The target is an ABM domain-containing protein from a Myxococcales bacterium.

Target sequence: MMIVATMKVKRSELEAFRSFEGLAARIMQRHGGALERAVFVDSGEGDWVREVHLVRFDDAAAFERYREDQELKSHAALRERCVLETEVLVGDEVDYYSSSIGSGSGNTAS

Starting minibinder sequence: QNFISYYDENASLEELKQRLAEVQEDIRNLKRAMERFIEKNGADHKEEIAAYQESLASLKALAQQLQQLIEKKEQQ

None of these binders has been made or assayed, so all structures and outcomes are computed predictions.

Problem: How does the starting binder respond to Y7T in helix 1 together with S55N, L59Q and L62K in helix 3?

Solution: The candidate scores far below the start, with no reliable placement on the target. Originally, binder Ser55 hydrogen-bonds to target His75, Leu59 rests against target Leu23 and His75, Leu62 meets target Glu71, and Tyr7 grazes target Arg30. Replacing two leucines with polar residues may spoil the fit, but no single mutation can be blamed.

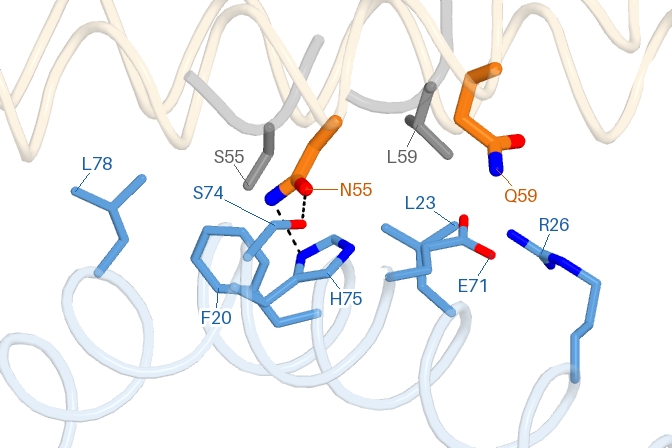
S55N and L59Q near target Leu23, Glu71 and His75, with old side chains gray, new ones orange and target residues blue. These views use one predicted model apiece and draw its polar contacts as dashes; a bond that most other predictions lack is treated as absent in the text.

Problem: What follows from E22S, E25D and D26N in helix 2, plus L62F in helix 3?

Solution: This set underperforms badly in silico, leaving the binding arrangement uncertain. In the start, binder Glu22 lies along target Arg26, and Asp26 forms a salt bridge with that arginine while touching target Leu23. Removing both negative charges is a plausible cause, although the bulkier Phe62 could contribute.

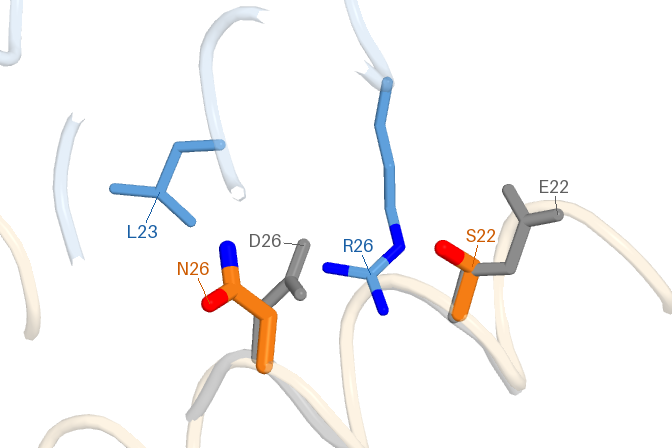
D26N and E22S near target Leu23 and Arg26, with the candidate laid onto the earlier design's pose.

Problem: What does A51Y alone do in helix 3?

Solution: It is predicted to be very harmful. Binder Ala51 sits against target Ala77, and with tyrosine no dependable pose emerges. Two alanines let helices approach closely, so there is probably no room for an aromatic ring.

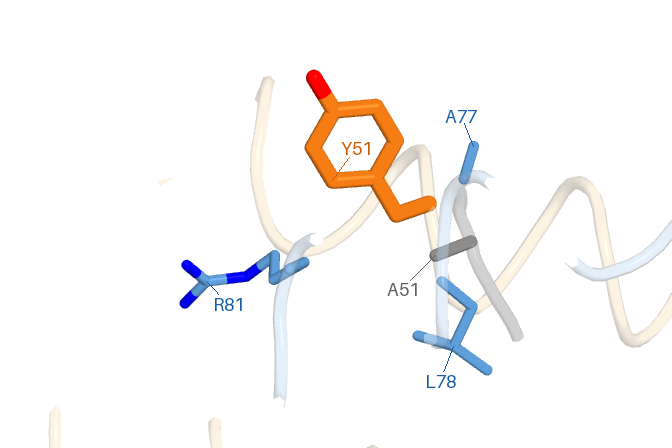
A51Y beside target Ala77, Leu78 and Arg81.

Problem: How does A33N in helix 2 compare with the start?

Solution: It scores below it. Binder Ala33 touches target Glu15, whereas Asn33 hydrogen-bonds to target Ser19 instead. A new hydrogen bond need not be a gain: a polar group gives up water to form it, and asparagine also suits helices less well than alanine.

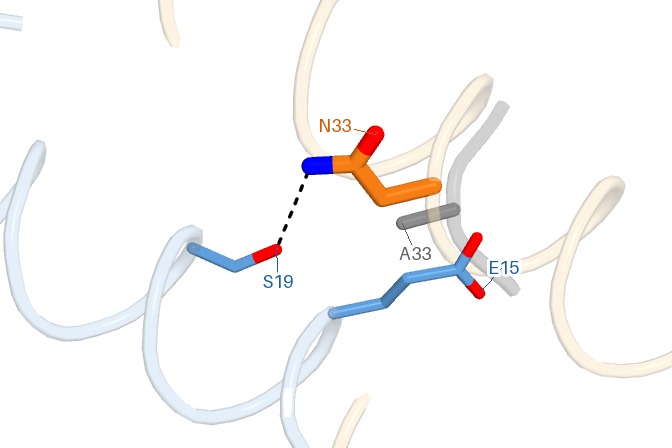
A33N with target Glu15 and Ser19.

Problem: What happens when E22T in helix 2 joins L56I in helix 3?

Solution: The pair outperforms the start in silico and becomes the current lead. Binder Thr22 keeps the contact with target Arg26, while position 56 has no lasting target contact before or after. Around target Arg30, binder Asp8 gains a salt bridge and Arg19 moves into contact as Tyr6 withdraws. That rearrangement may explain the gain, but neither mutation can claim it alone.

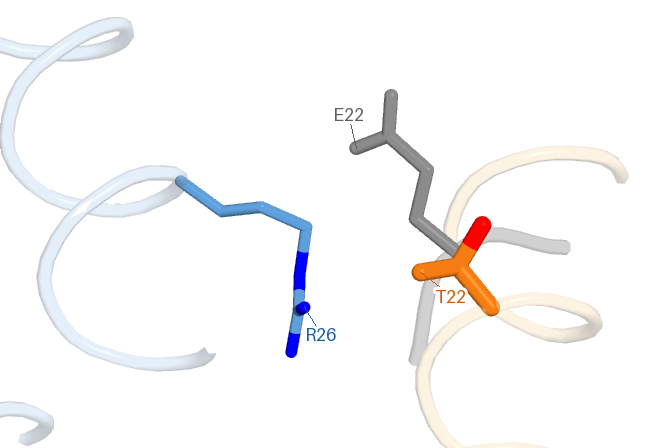
E22T beside target Arg26.

Problem: How does the current lead take R19H and E35D, both in helix 2?

Solution: The result falls far below the current lead, and its position on the target is unresolved. Binder Arg19 had formed a salt bridge with target Glu71 while lying against the like-charged target Arg30. Glu35 had no regular target partner, making position 19 the likelier cause.

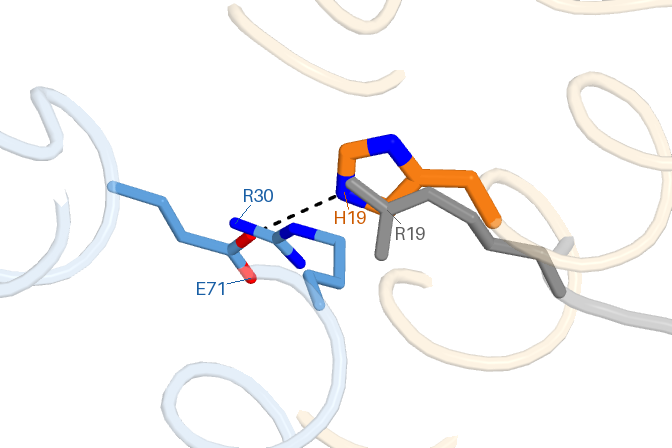
R19H near target Arg30 and Glu71.

Problem: And what does R19H do by itself?

Solution: Alone, it is also predicted to be severely harmful, again without a trustworthy pose. Histidine is shorter than arginine and mostly neutral, so it probably cannot maintain the salt bridge to target Glu71. That pairing appears to outweigh any repulsion from target Arg30.

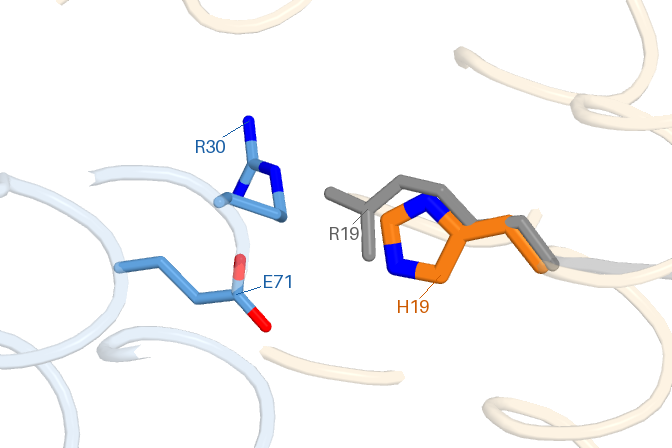
R19H near target Arg30 and Glu71, with the candidate laid onto the earlier design's pose.

Problem: What if R19H is accompanied by Y7W in helix 1?

Solution: The candidate underperforms heavily in silico. In the current lead, binder Tyr7 and Arg19 both lean on target Arg30; with the mutations, no convincing complex forms. Since R19H is damaging enough alone, this says little about tryptophan except that it offers no rescue.

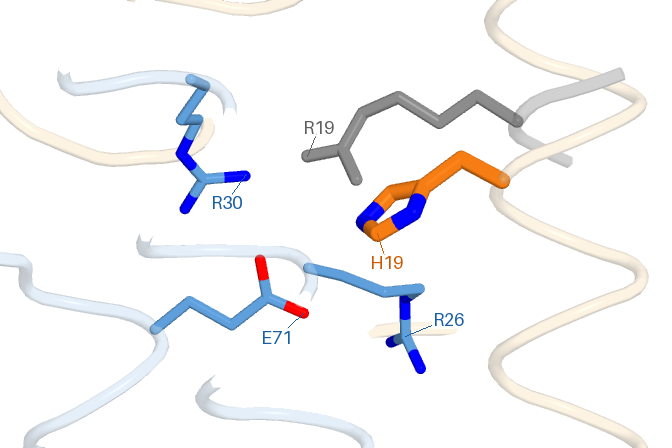
R19H among target Arg26, Arg30 and Glu71.

Problem: What is the effect of T22E in helix 2 with E47D in helix 3?

Solution: Together they score below the current lead. The restored binder Glu22 only brushes target Arg26, and neither residue at 47 holds a target contact. Target Arg30 regains binder Tyr6 but loses its contacts with Asp8 and Arg19, the latter now near the like-charged target Arg26. Binder Phe3 also leaves target Ser74. Undoing the earlier rearrangement may be the cost.

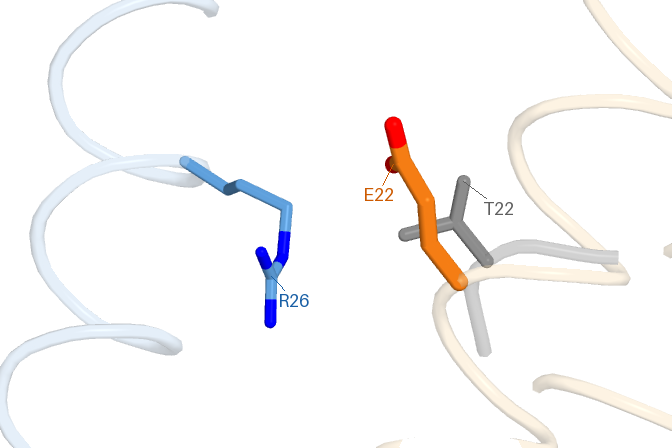
T22E beside target Arg26.

Problem: How does Y7W in helix 1 fare with L16S, T22E and K40R in helix 2?

Solution: This candidate scores above the current lead and replaces it, carrying all four mutations forward. Binder Trp7 lies against target Arg30 as tyrosine did, offering a broader ring to the arginine's flat, charged end. Glu22 now forms a salt bridge with target Arg26, Arg40 gains a hydrogen bond to the backbone of target Ser12, and position 16 stays out of contact.

These gains apparently offset the loss of binder Asp8's salt bridge and Leu59's contact with target Leu23. The credit cannot be divided, and T22E's mixed results suggest that its value depends on context.

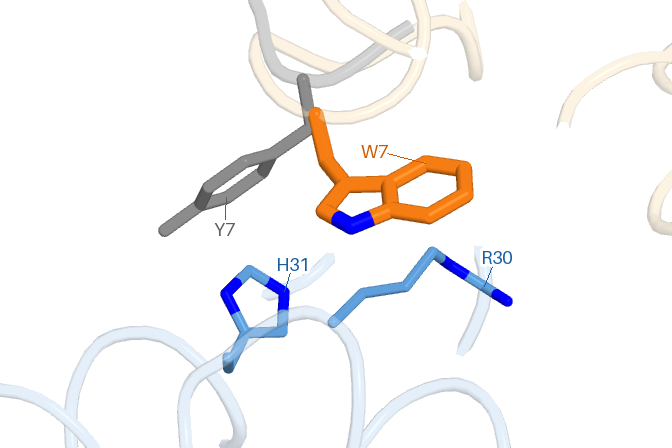
Y7W with target Arg30 and His31.

Problem: What does L59N do in helix 3?

Solution: The mutation is predicted to be strongly harmful. Binder Leu59 rests on target His75, and with asparagine the binder has no well-defined placement. Together with the earlier candidate containing L59Q, this suggests that the site needs a hydrophobic side chain.

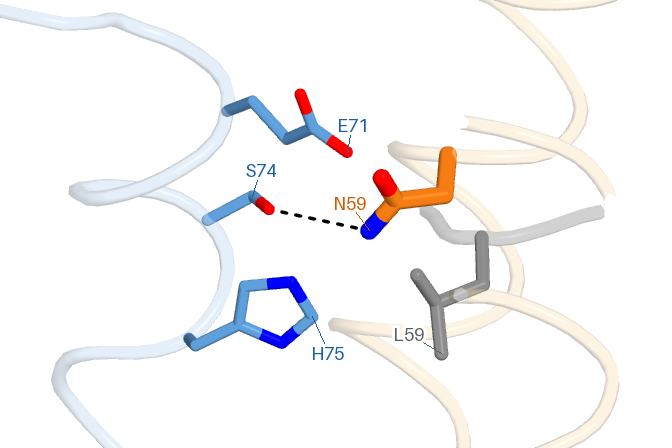
L59N near target Glu71, Ser74 and His75.

Problem: How does A33K in helix 2 turn out?

Solution: It lands far below the current lead. Binder Ala33 touches target Glu15 and Ala16, but Lys33 lies against target Ser19 and makes no salt bridge with the glutamate. Binder Glu22 also loses its close fit with target Arg26, as does Leu30 with target Leu78. The long, charged chain may disturb how helix 2 sits.

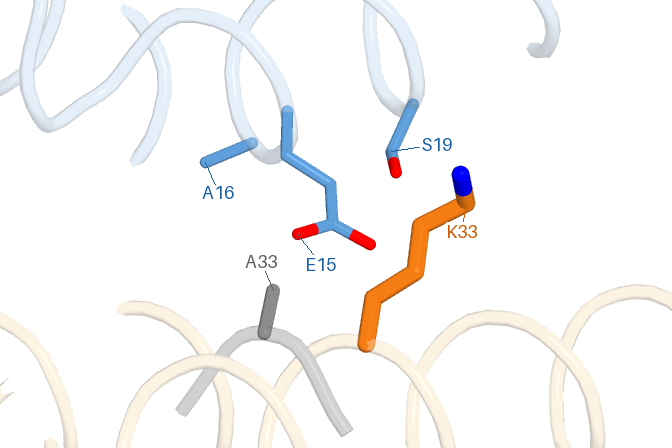
A33K with target Glu15, Ala16 and Ser19.

Problem: What comes of F3L in the N-terminal loop and L62A in helix 3?

Solution: The pair is predicted to be harmless, though no improvement, so the current lead stays. Binder Leu3 only skims target Gln70, Glu71 and Ser74, which phenylalanine covered, and Ala62 no longer reaches Glu71. Binder Glu47 also loses a salt bridge to target Arg81. New contacts from binder Tyr52 to target Arg81 and from Leu59 to target Leu23 may compensate.

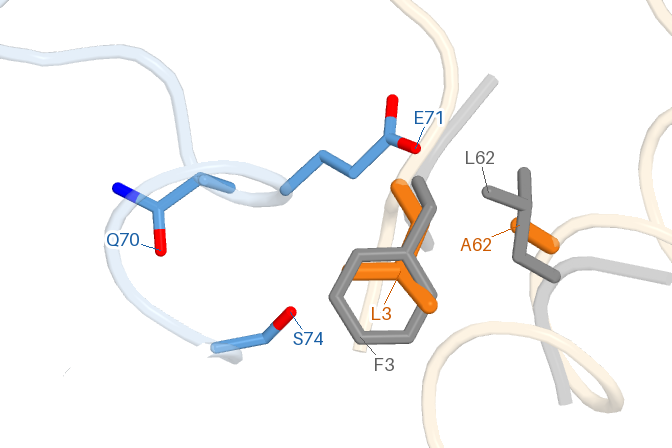
F3L and L62A near target Gln70, Glu71 and Ser74.

Problem: What about A33I in helix 2?

Solution: It outperforms the current lead in silico and is carried forward. Binder Ile33 keeps alanine's partners, target Glu15 and Ala16, so the contacts alone do not explain the gain. Its larger nonpolar surface probably fills the space better, whereas polar asparagine and lysine both shifted toward target Ser19.

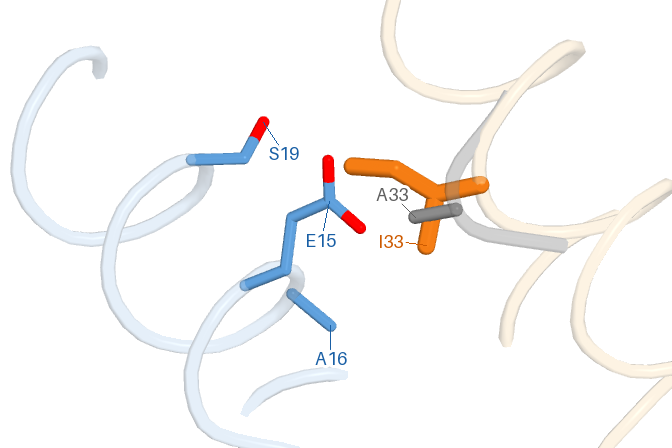
A33I with target Glu15, Ala16 and Ser19.

Problem: How do N2E and F3E in the loop combine with W7Y in helix 1 and R19Y in helix 2?

Solution: The combination scores well below the current lead, a large drop. Neither new glutamate engages the target, so binder Phe3's contacts vanish, and Tyr7 scarcely reaches target Arg30. Binder Tyr19 touches target Arg26 and hydrogen-bonds to target Arg30 and Glu71, but cannot form a salt bridge. Binder Leu59 regains target Leu23, yet the losses around Glu71 and Arg30 seem to dominate.

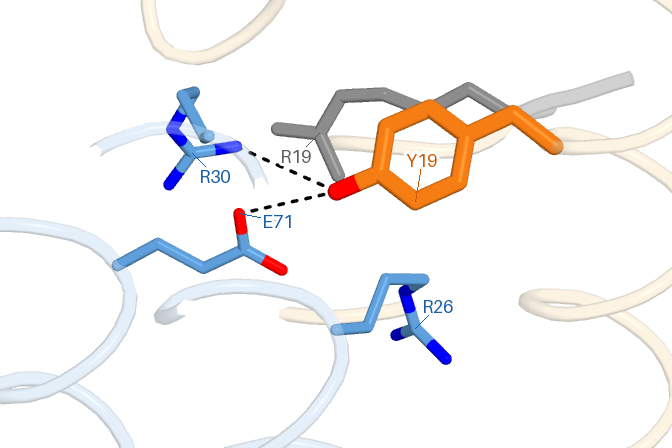
R19Y with target Arg26, Arg30 and Glu71.

Problem: What results from F3A and I4P in the loop, W7Y in helix 1 and K60F in helix 3?

Solution: In silico, this candidate underperforms by a wide margin. Binder Ala3 and Tyr7 lose the contacts of their larger predecessors, while positions 4 and 60 remain uninvolved. Binder Tyr6 moves against target Gln70 and Glu71, apparently a poor substitute. Proline may also reshape the loop, so the cause is unclear.

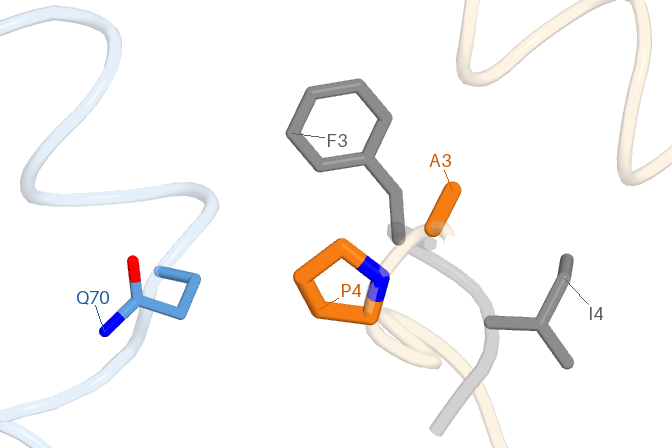
F3A and I4P near target Gln70, with the old binder laid onto the new pose.

Problem: What do W7R in helix 1 and E48R in helix 3 bring?

Solution: They are predicted to be harmful. Binder Arg7 still touches target Arg30, but now puts like charges together. Arg48 gains a salt bridge to target Glu13, yet sits near target Arg81, where glutamate had been a natural partner. Repulsion plausibly outweighs that bridge and the new bonds from binder Ser5 and Asp8 to target Arg30.

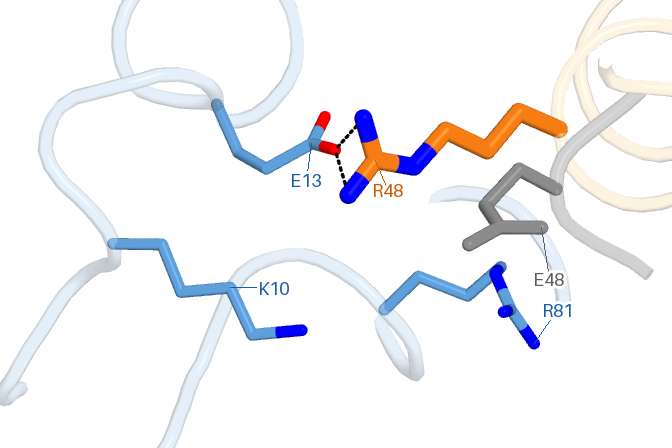
E48R among target Lys10, Glu13 and Arg81.

Problem: How does the current lead compare with a candidate bearing F37L in helix 2 and E48D in helix 3?

Solution: The two score about level, and the current lead is kept. Binder position 37 swaps a faint contact with target Glu13 for one with target Arg81. Asp48 retains the negative charge and links to Arg81 through a hydrogen bond involving backbone, while binder Asp26 loses target Leu23. Either acid seems acceptable at 48.

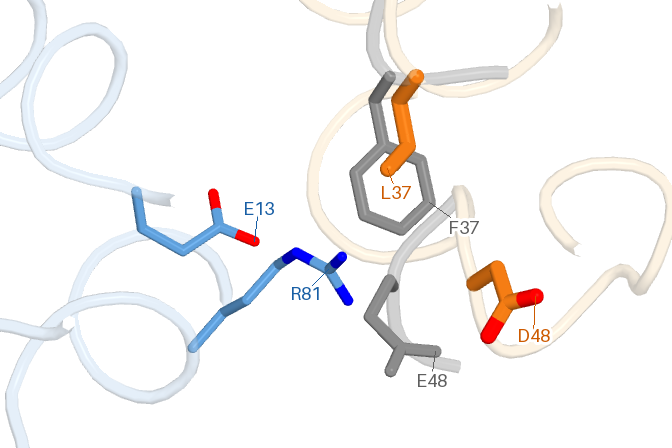
E48D and F37L near target Glu13 and Arg81.

Problem: What does F37Y do in helix 2?

Solution: It is predicted to be neutral and is not adopted. Binder Tyr37, like phenylalanine, makes only glancing contact with target Glu13, so the added hydroxyl appears to contribute little.

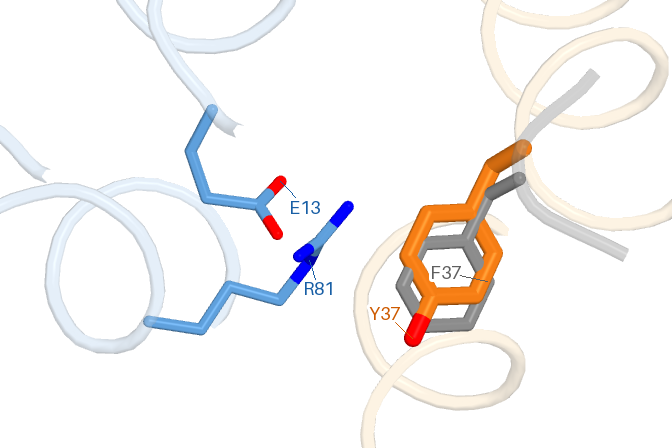
F37Y near target Glu13 and Arg81.

The best design overall is the A33I candidate, which scores far above the start and has a confidently predicted interface. It differs from the start by Y7W, L16S, A33I, K40R and L56I, with position 22 back to glutamate.

Final sequence: QNFISYWDENASLEESKQRLAEVQEDIRNLKRIMERFIERNGADHKEEIAAYQESIASLKALAQQLQQLIEKKEQQ

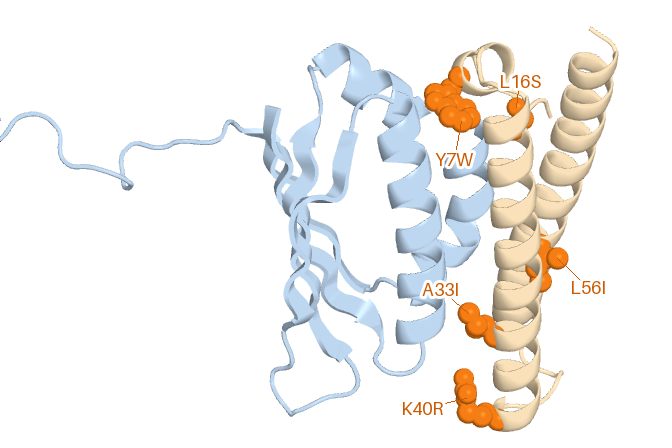
The whole final complex, with the target pale blue, the binder pale orange and side chains that differ from the start as orange spheres.

For this target, the predictions favor a close, largely nonpolar fit: binder Ile33 against target Glu15 and Ala16, a small Ala51 opposite target Ala77, and Leu59 against target His75. Binder Leu30, Tyr52 and Ser55 gather around target Leu78, with Ser55 also hydrogen-bonding to His75, though none was varied alone.

Around this patch, they favor matched charges: binder Arg19 with target Glu71, Asp26 with target Arg26, Arg36 with target Glu15, and an acid at 48 near target Arg81. Large hydrophobic residues appear to suit binder positions 3 and 7, with Phe3 covering target Gln70, Glu71 and Ser74, and Trp7 against target Arg30. Positions 37 and 62 seem more forgiving.

The clearest things to avoid in the binder are histidine at 19, a bulky ring at 51, and asparagine or lysine at 33 and asparagine at 59. Evidence from combined mutations also argues against alanine or glutamate at 3, removing both acids at 22 and 26, and adding positive charges beside target Arg30 and Arg81.